# Mutating a minibinder against a Streptomyces GAF domain-containing protein

The binder covered a mostly helical surface on a GAF domain-containing protein from Streptomyces. Helical stretches from near either end of the target sequence presented small aliphatic side chains and aromatic rings, interspersed with polar and charged groups. The starting minibinder had 68 residues and lay against this surface with two helices. All structures and binding outcomes here were computed, and none was measured.

Target sequence: MPRSAFAEAALSTALRCVRSPRGLLHVADPLIGPQLEAHQGIPDALLDHLTRGPDGAGRGPATDAMREGRRGALTDGLADARLTEETRQALRAAGIGHAWYAPLRSASGESSGVITLYGPPPGPAPTETEWKALDLVVAQAGEWLDWHRRTVMLDALEQLHAQGRALAGKGRG

Starting binder: RRRRRRRRDRLRRLAEYAAKFLLRVNARLDAAAANGDDPSSDDIFKIVLEPFPELQAEMEEELEEEEE

The predicted pose of the binder on its target:
Amino acid sequence: MPRSAFAEAALSTALRCVRSPRGLLHVADPLIGPQLEAHQGIPDALLDHLTRGPDGAGRGPATDAMREGRRGALTDGLADARLTEETRQALRAAGIGHAWYAPLRSASGESSGVITLYGPPPGPAPTETEWKALDLVVAQAGEWLDWHRRTVMLDALEQLHAQGRALAGKGRG
Amino acid sequence: RRRRRRRRDRLRRLAEYAAKFLLRVNARLDAAAANGDDPSSDDIFKIVLEPFPELQAEMEEELEEEEE
């Protein structure tokens, strides 16, 4: 199953758990920072802004939640210093006034990504029951993404060792 | 070497169960939508929990077979 297809399914399921129409899924990348891997319910203008702005460059509330391995929230009208005013206005233009961030943690304890859940102003936080359902979904997403990252990393190391042996054999002359 | 391969196999199986879980939950939610249902948050939680007993039992059996 490709990572993008998995991310789309995980995001769709997570959004349905909290009955939210809008969200993002970022995947951690140790070389190039968090990558937006899936989105739902995001207007094109907002999507362009989120992928090109400072919040898409590995800074902001989603990245902090992922790095810290703890839920994050923007519940005070998106009043957060980590957002630029341009980002805040783009979110509001899309009808977004709340954001919740759920890190995708595996049993190993590392976060391999983060799901962002957007809500309208004024919007209720997810209920305890909704959070319980979401916790199960994000735990499974975290397990899969952790495996995928480890698999890709191991394949890359094996490729480098094979290339290094080939180059060393050539130079041994 | 054999130990690293066994750990890789275990991690791969956990990832396969995660994918099966998501696909089963999505299929149930899609079926509800096709029937015109508007499930409550409690109903959604029950749908999410439904695959867990079966997947957990399968995983526990496989882990027991792999341990010393």

Each candidate was made by mutating the parent sequence, meaning the best binder up to that point.

## 1. Arginine 8 to serine, aspartate 38 to glutamate

Both positions lay in binder loops. Arg8 rested on target Leu154 and formed a salt bridge with target Glu158, while Asp38 paired with target Arg19. In the prediction, this candidate seemed to bind less strongly than the parent sequence and was dropped. Neither new residue held a steady contact. Losing the salt bridges probably mattered, although the cost could not be assigned to either mutation.

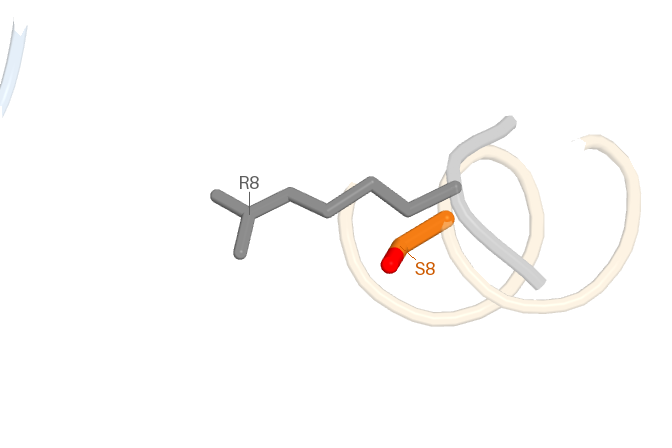
Arginine 8 to serine, with the old binder laid onto the new pose; old side chains are gray, new ones orange and target residues blue, though none was near enough to draw here. In every panel, a dashed line is a polar contact in that particular model; the description keeps to bonds found in a majority of the models.

## 2. Alanine 33 to valine

Ala33, in the binder's first helix, had no lasting contact with the target. The modelled interface after the mutation was plausibly as stable as before, and the parent sequence was kept. Val33 only grazed target Arg16, suggesting that the added hydrophobic bulk sat too far out to be usefully buried.

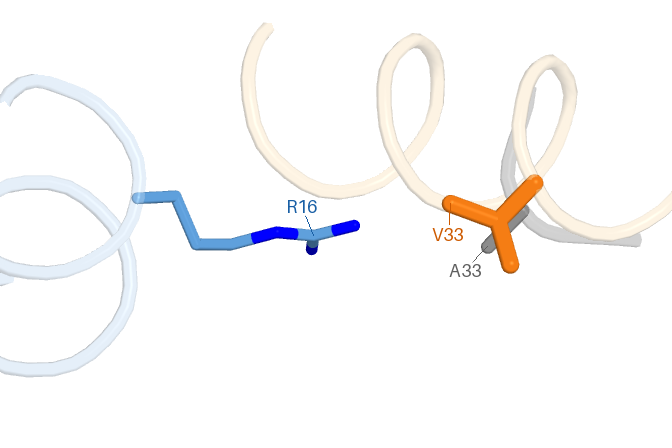
Alanine 33 to valine, beside target Arg16.

## 3. Arginine 12 to histidine, leucine 22 to arginine

In the first helix, Arg12 lay against target Trp147, and Leu22 nestled among target Phe6, Ala10 and Thr13. With these mutations, the binder was predicted to bind far more loosely, and both were discarded. No reliable bound arrangement emerged. A charged arginine would be costly to bury in that largely nonpolar patch, making it the likelier cause, but it was not tested alone.

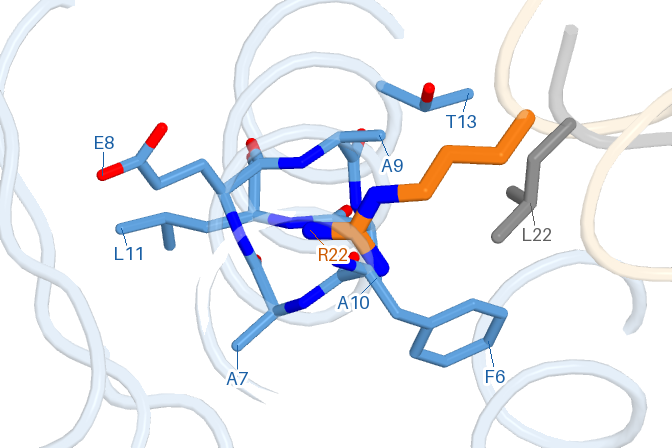
Leucine 22 to arginine, laid onto the earlier pose near target Phe6, Ala10 and Thr13.

## 4. Alanine 15 to glycine, serine 41 to alanine

Ala15 in the first helix touched target Trp144 and Trp147, and Ser41 in the second hydrogen-bonded to target Glu130. The mutations yielded a binder expected to grip about as firmly as the parent sequence, so they were not adopted. Gly15 scarcely reached the tryptophans, while Ala41 settled against target Thr129 and Glu130. Both changes may have been neutral, or a loss at one site may have offset a gain at the other.

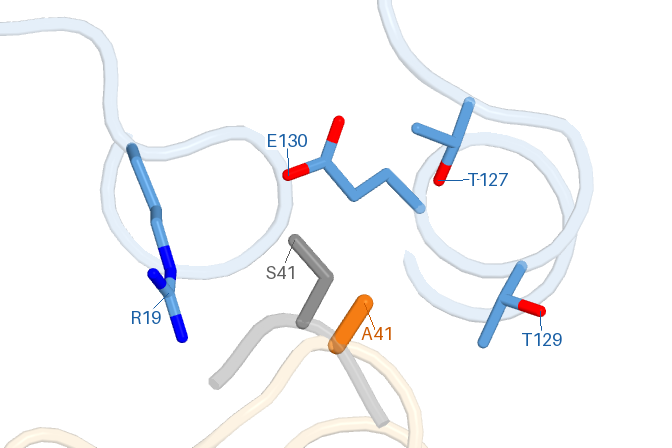
Serine 41 to alanine, with target Arg19, Thr127, Thr129 and Glu130.

## 5. Leucine 11 to glycine

Leu11, in the first helix, only brushed target Trp147 and Arg150. The glycine candidate seemed, by computation, to bind more strongly and became the parent sequence. Gly11 still made only glancing contact with target Trp147. Binder Ala18 gained contact with target Trp144, and binder Ile44 lost target Arg16. Removing a bulky side chain may have let the helix settle, but the same shifts had appeared in candidate 4 without benefit, so the contacts did not explain the gain.

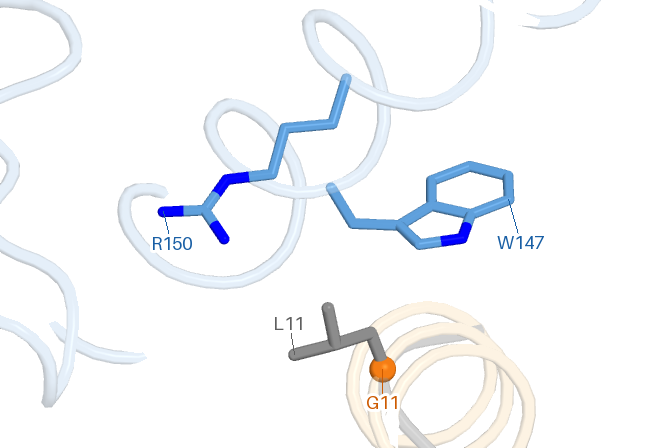
Leucine 11 to glycine, near target Trp147 and Arg150.

## 6. Leucine 29 to glutamine

Leu29, further along the first helix, leaned on target Arg16. After the mutation, the predicted interface was plausibly much less stable, and leucine stayed. Gln29 still touched that arginine and added a hydrogen bond to the backbone of target Thr13, but binder Ser41 lost its hold on target Glu130. Leucine probably suited the aliphatic stem of the arginine, whereas the new hydrogen bond may not have repaid the cost of stripping water from an amide.

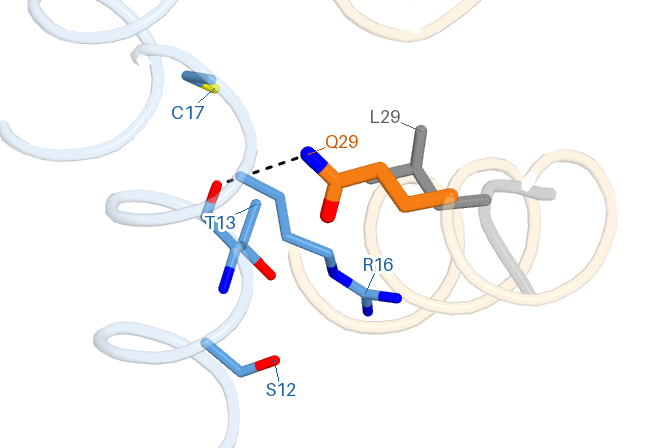
Leucine 29 to glutamine, with target Ser12, Thr13, Arg16 and Cys17.

## 7. Arginine 8 to lysine, tyrosine 17 to tryptophan, proline 39 to serine

Arg8 touched target Leu154, Tyr17 in the first helix lay on target Gln140, and the loop residue Pro39 skimmed target Arg19. This combination was computed to bind far more loosely and was set aside. Lys8 and Trp17 made no steady contacts, although the backbone of Ser39 hydrogen-bonded to target Arg19. Binder Phe21 and Phe52 also lost contact with target Val137 and Leu136, respectively. Poorer hydrophobic packing was a possible cause, though no single mutation could be blamed.

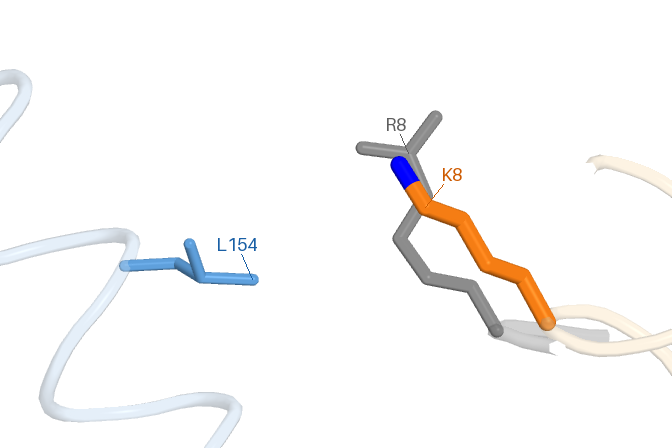
Arginine 8 to lysine, with target Leu154.

## 8. Isoleucine 44 to proline

Ile44, in the second helix, sat against target Cys17 and Arg19. Proline yielded a binder predicted to grip less firmly than the parent sequence, which was retained. Pro44 had no stable target contact, and nearby binder Ser41 came away from target Glu130. Proline lacks both isoleucine's reach and a backbone amide hydrogen, so it probably sacrificed packing and disturbed the helix.

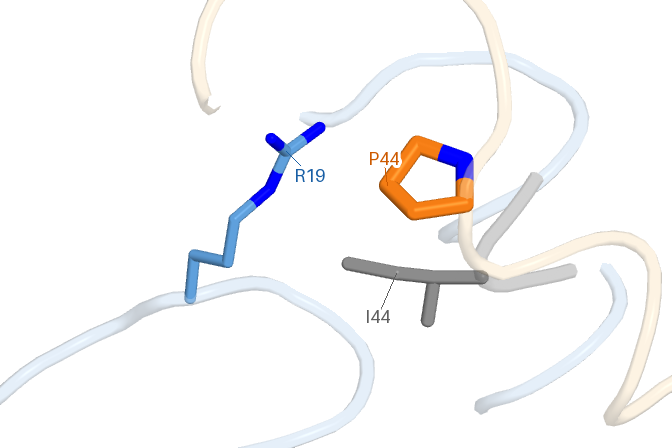
Isoleucine 44 to proline near target Arg19, with the old binder laid onto the new pose.

## 9. Arginine 12 to glutamate, tyrosine 17 to methionine, leucine 22 to isoleucine

In the parent sequence, Arg12 only just reached target Trp147, Tyr17 touched target Gln140, and Leu22 contacted target Phe6, Ala10 and Thr13. The modelled candidate seemed to bind more strongly, and all three mutations were carried forward. Glu12 lay against the tryptophan, Met17 had no steady contact, and Ile22 covered target Phe6, Ala9 and Ala10. Binder Phe52 also reached target Gln140. A better fit at position 12 or 22 was plausible, but their contributions were not separated.

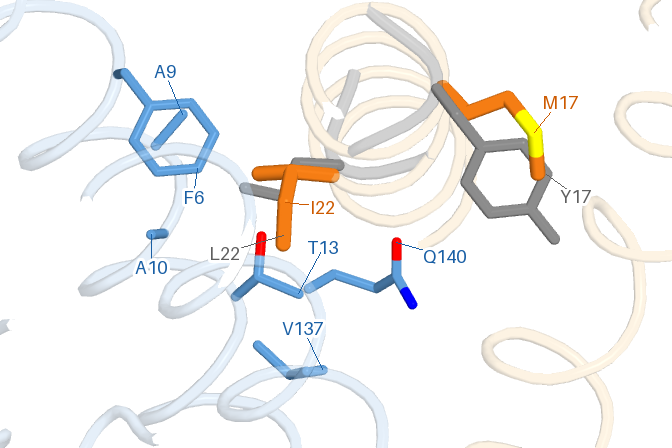
Leucine 22 to isoleucine and tyrosine 17 to methionine, with target Phe6, Ala9, Ala10 and Gln140.

## 10. Asparagine 26 to glycine

Asn26, in the first helix, hydrogen-bonded to target Arg16 through both backbone and side chain. The computed interface after the mutation was plausibly less stable, so the parent sequence stood. Gly26 lost those bonds and merely grazed target Thr13. Binder Ile22 gained contacts, but binder Phe52 left target Leu136 and Gln140. In this sequence, the losses apparently outweighed the gains.

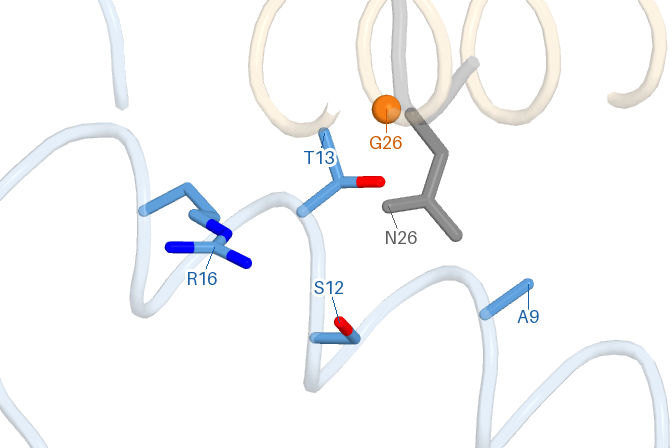
Asparagine 26 to glycine, with target Ala9, Ser12, Thr13 and Arg16.

## 11. Asparagine 26 to glycine, serine 41 to alanine

Asn26 and Ser41 hydrogen-bonded to target Arg16 and Glu130, respectively. With both replaced, the binder was predicted to bind more tightly and became the parent sequence. Gly26 again skimmed target Thr13, Ala41 rested on target Thr129 and Glu130, and binder Phe52 this time kept target Leu136.

Only position 41 distinguished this candidate from the previous one, so alanine accounted for the difference when Gly26 was present. Its methyl group may have served better than a hydrogen bond competing with water. Since candidate 4 had shown no net gain with Ala41, the benefit could not be assumed in other sequences.

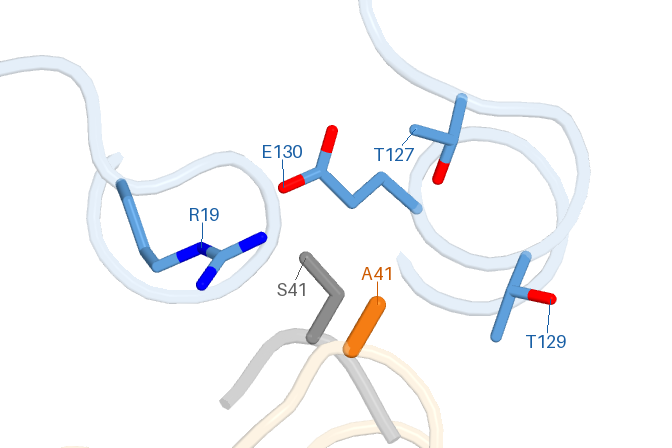
Serine 41 to alanine, shown among target Arg19, Thr127, Thr129 and Glu130.

## 12. Leucine 23 to valine, valine 48 to isoleucine

Leu23 in the first helix touched target Met1, and Val48 in the second touched target Leu136. The mutations yielded a binder expected to grip far less firmly, and neither was kept. Val23 made only faint contact with target Met1 and Ala9, while Ile48 met target Ala133 instead of Leu136. These modest shifts did not fully explain so large a drop, though side-chain shape may have mattered at either site.

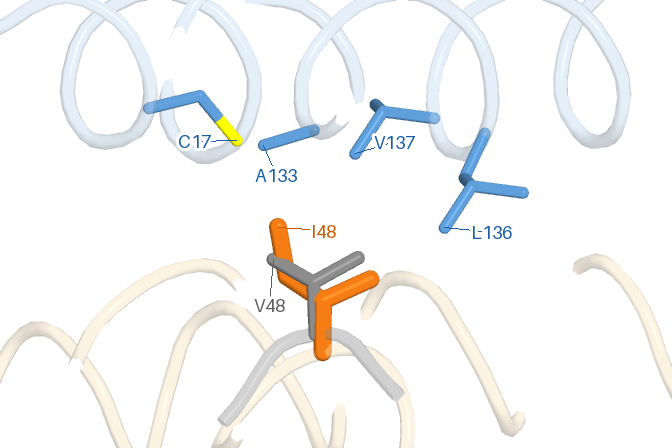
Valine 48 to isoleucine, with target Cys17, Ala133, Leu136 and Val137.

## 13. Phenylalanine 21 to valine, aspartate 30 to tyrosine

From the first helix, Phe21 spanned target Leu136, Val137 and Gln140, and Asp30 formed a salt bridge with target Arg16. In the prediction, the candidate seemed to bind much less strongly and was rejected. It could not be placed on the target with confidence. Valine covers less surface than a phenyl ring, and tyrosine lacks aspartate's charge, so either mutation could have removed an anchor.

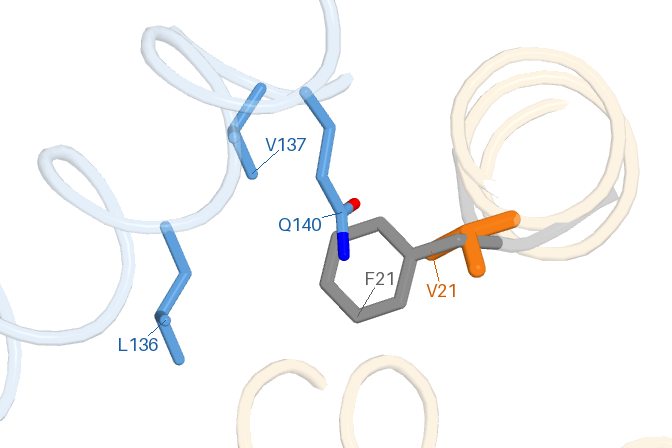
Phenylalanine 21 to valine, with target Leu136, Val137 and Gln140.

## 14. Glutamate 12 to aspartate, isoleucine 44 to valine, phenylalanine 52 to glutamine

Glu12 touched target Trp147. In the second helix, Ile44 met target Cys17 and Arg19, and Phe52 met target Leu136. The modelled interface after these mutations was plausibly far less stable, leaving the parent sequence in place. Asp12 added a hydrogen bond to the tryptophan, but Val44 reached only the cysteine and Gln52 held no steady contact. Thinner hydrophobic cover from the second helix was a likely, though unisolated, cause.

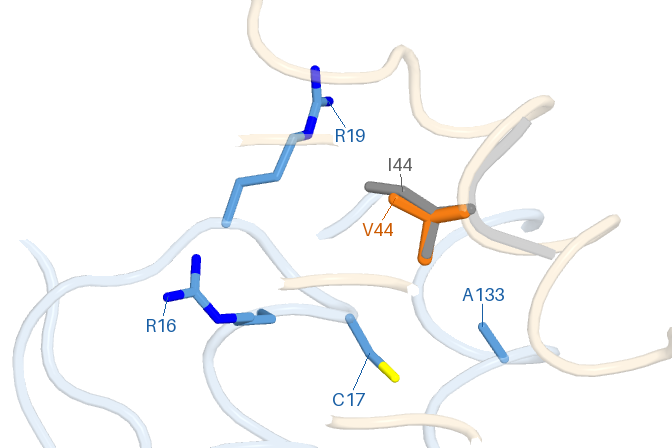
Isoleucine 44 to valine, with target Arg16, Cys17, Arg19 and Ala133.

## 15. Glutamate 12 to aspartate, isoleucine 22 to leucine

Glu12 lay on target Trp147. Ile22 contacted target Phe6, Ala9, Ala10 and Gln140, and its backbone hydrogen-bonded to target Thr13. This candidate was computed to bind more loosely and was not retained. Asp12 hydrogen-bonded to the tryptophan without packing against it. Leu22 touched target Phe6, Ala10, Thr13 and Val137 but lacked the backbone bond. Either the shorter acid or the altered branching could have been responsible.

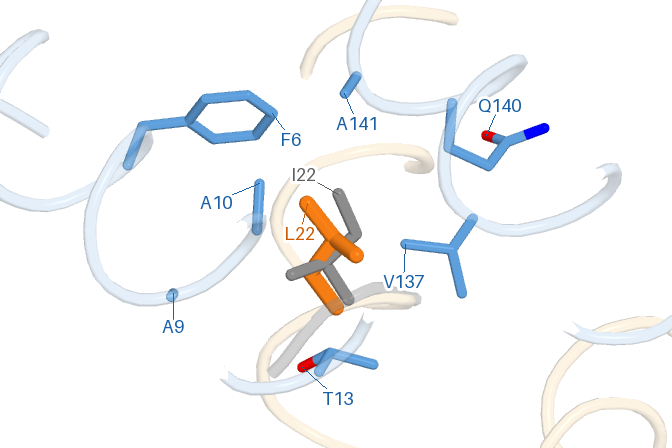
Isoleucine 22 to leucine, with target Phe6, Ala10, Thr13, Val137 and Gln140.

## 16. Arginine 1 to lysine, glutamate 12 to tryptophan

Arg1, at the binder's tip, had no steady contact, while Glu12 rested on target Trp147. The mutations yielded a binder predicted to grip much less firmly than the parent sequence, and they were dropped. Lys1 remained unengaged, Trp12 lay against target Trp147, and binder Arg8 gained salt bridges to target Asp155 and Glu158. These contacts did not account for the decline.

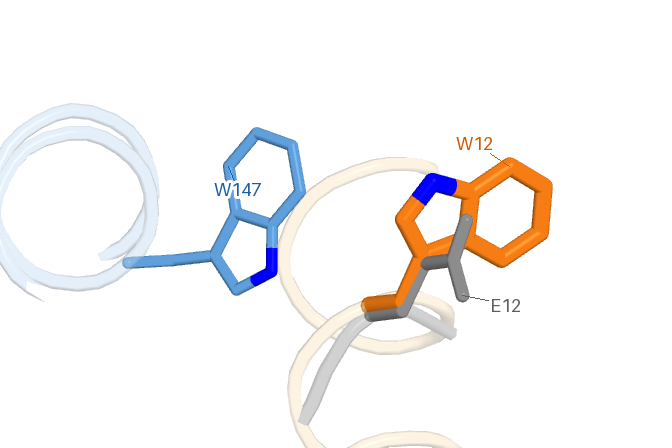
Glutamate 12 to tryptophan, beside target Trp147.

## 17. Isoleucine 22 to arginine, valine 25 to asparagine, alanine 41 to arginine

Ile22 occupied the patch around target Phe6 and Ala10, Val25 touched target Thr13, and Ala41 lay on target Thr129 and Glu130. The modelled candidate seemed to bind far less strongly and was discarded. No dependable bound structure was found. Charged or polar groups had replaced nonpolar ones at every mutated site, probably disrupting packing. As in candidate 3, Arg22 was suspect but came with other mutations.

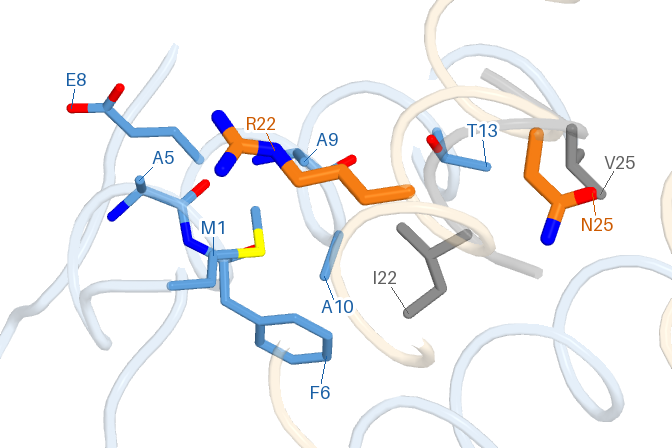
Isoleucine 22 to arginine and valine 25 to asparagine, laid onto the earlier pose near target Phe6, Ala9, Ala10 and Thr13.

## The resulting binder and the target's preferences

Candidate 11 was the best overall, with a confidently modelled interface and much stronger predicted binding than the starting binder. It carried leucine 11 to glycine, arginine 12 to glutamate, tyrosine 17 to methionine, leucine 22 to isoleucine, asparagine 26 to glycine and serine 41 to alanine.

Final binder: RRRRRRRRDRGERLAEMAAKFILRVGARLDAAAANGDDPSADDIFKIVLEPFPELQAEMEEELEEEEE

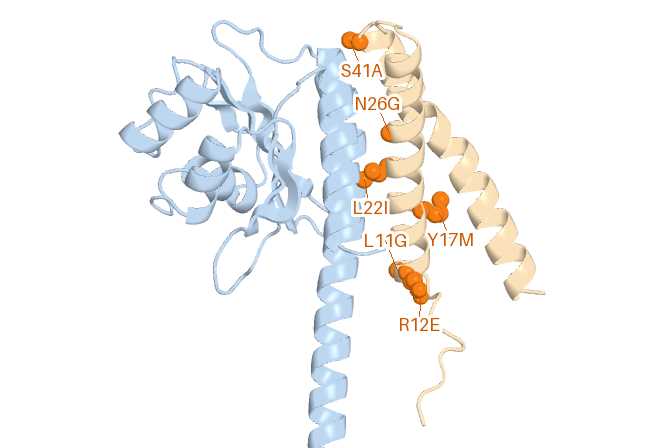
The final complex, with the target pale blue, the binder pale orange and side chains that differ from the start as orange spheres.

The predictions favored a closely fitted, mostly hydrophobic face. On the binder's first helix, this meant aromatic Phe21 across target Leu136, Val137 and Gln140, branched Ile22 against target Phe6, Ala9 and Ala10, and Val25 on target Thr13. Binder Leu29 and Asp30 offered target Arg16 both a nonpolar surface and an opposite charge. On the second helix, Ile44 covered target Cys17 and Arg19, while binder Phe45, Val48, Leu49 and Phe52 gathered around target Leu136.

Around that core, the predictions favored small binder residues: glycine at 11, and alanine at 41 when paired with glycine at 26. Glutamate at 12 lay on target Trp147 in the best design, although that position was never varied alone.

They disfavored glutamine at binder position 29 and proline at 44, along with combinations that put arginine at 22, removed the aromatic ring at 21 or 52, or resized positions 23 and 48. New hydrogen bonds and salt bridges appeared in several candidates with weaker predicted binding, so the predictions favored preserving the nonpolar fit over adding polar contacts.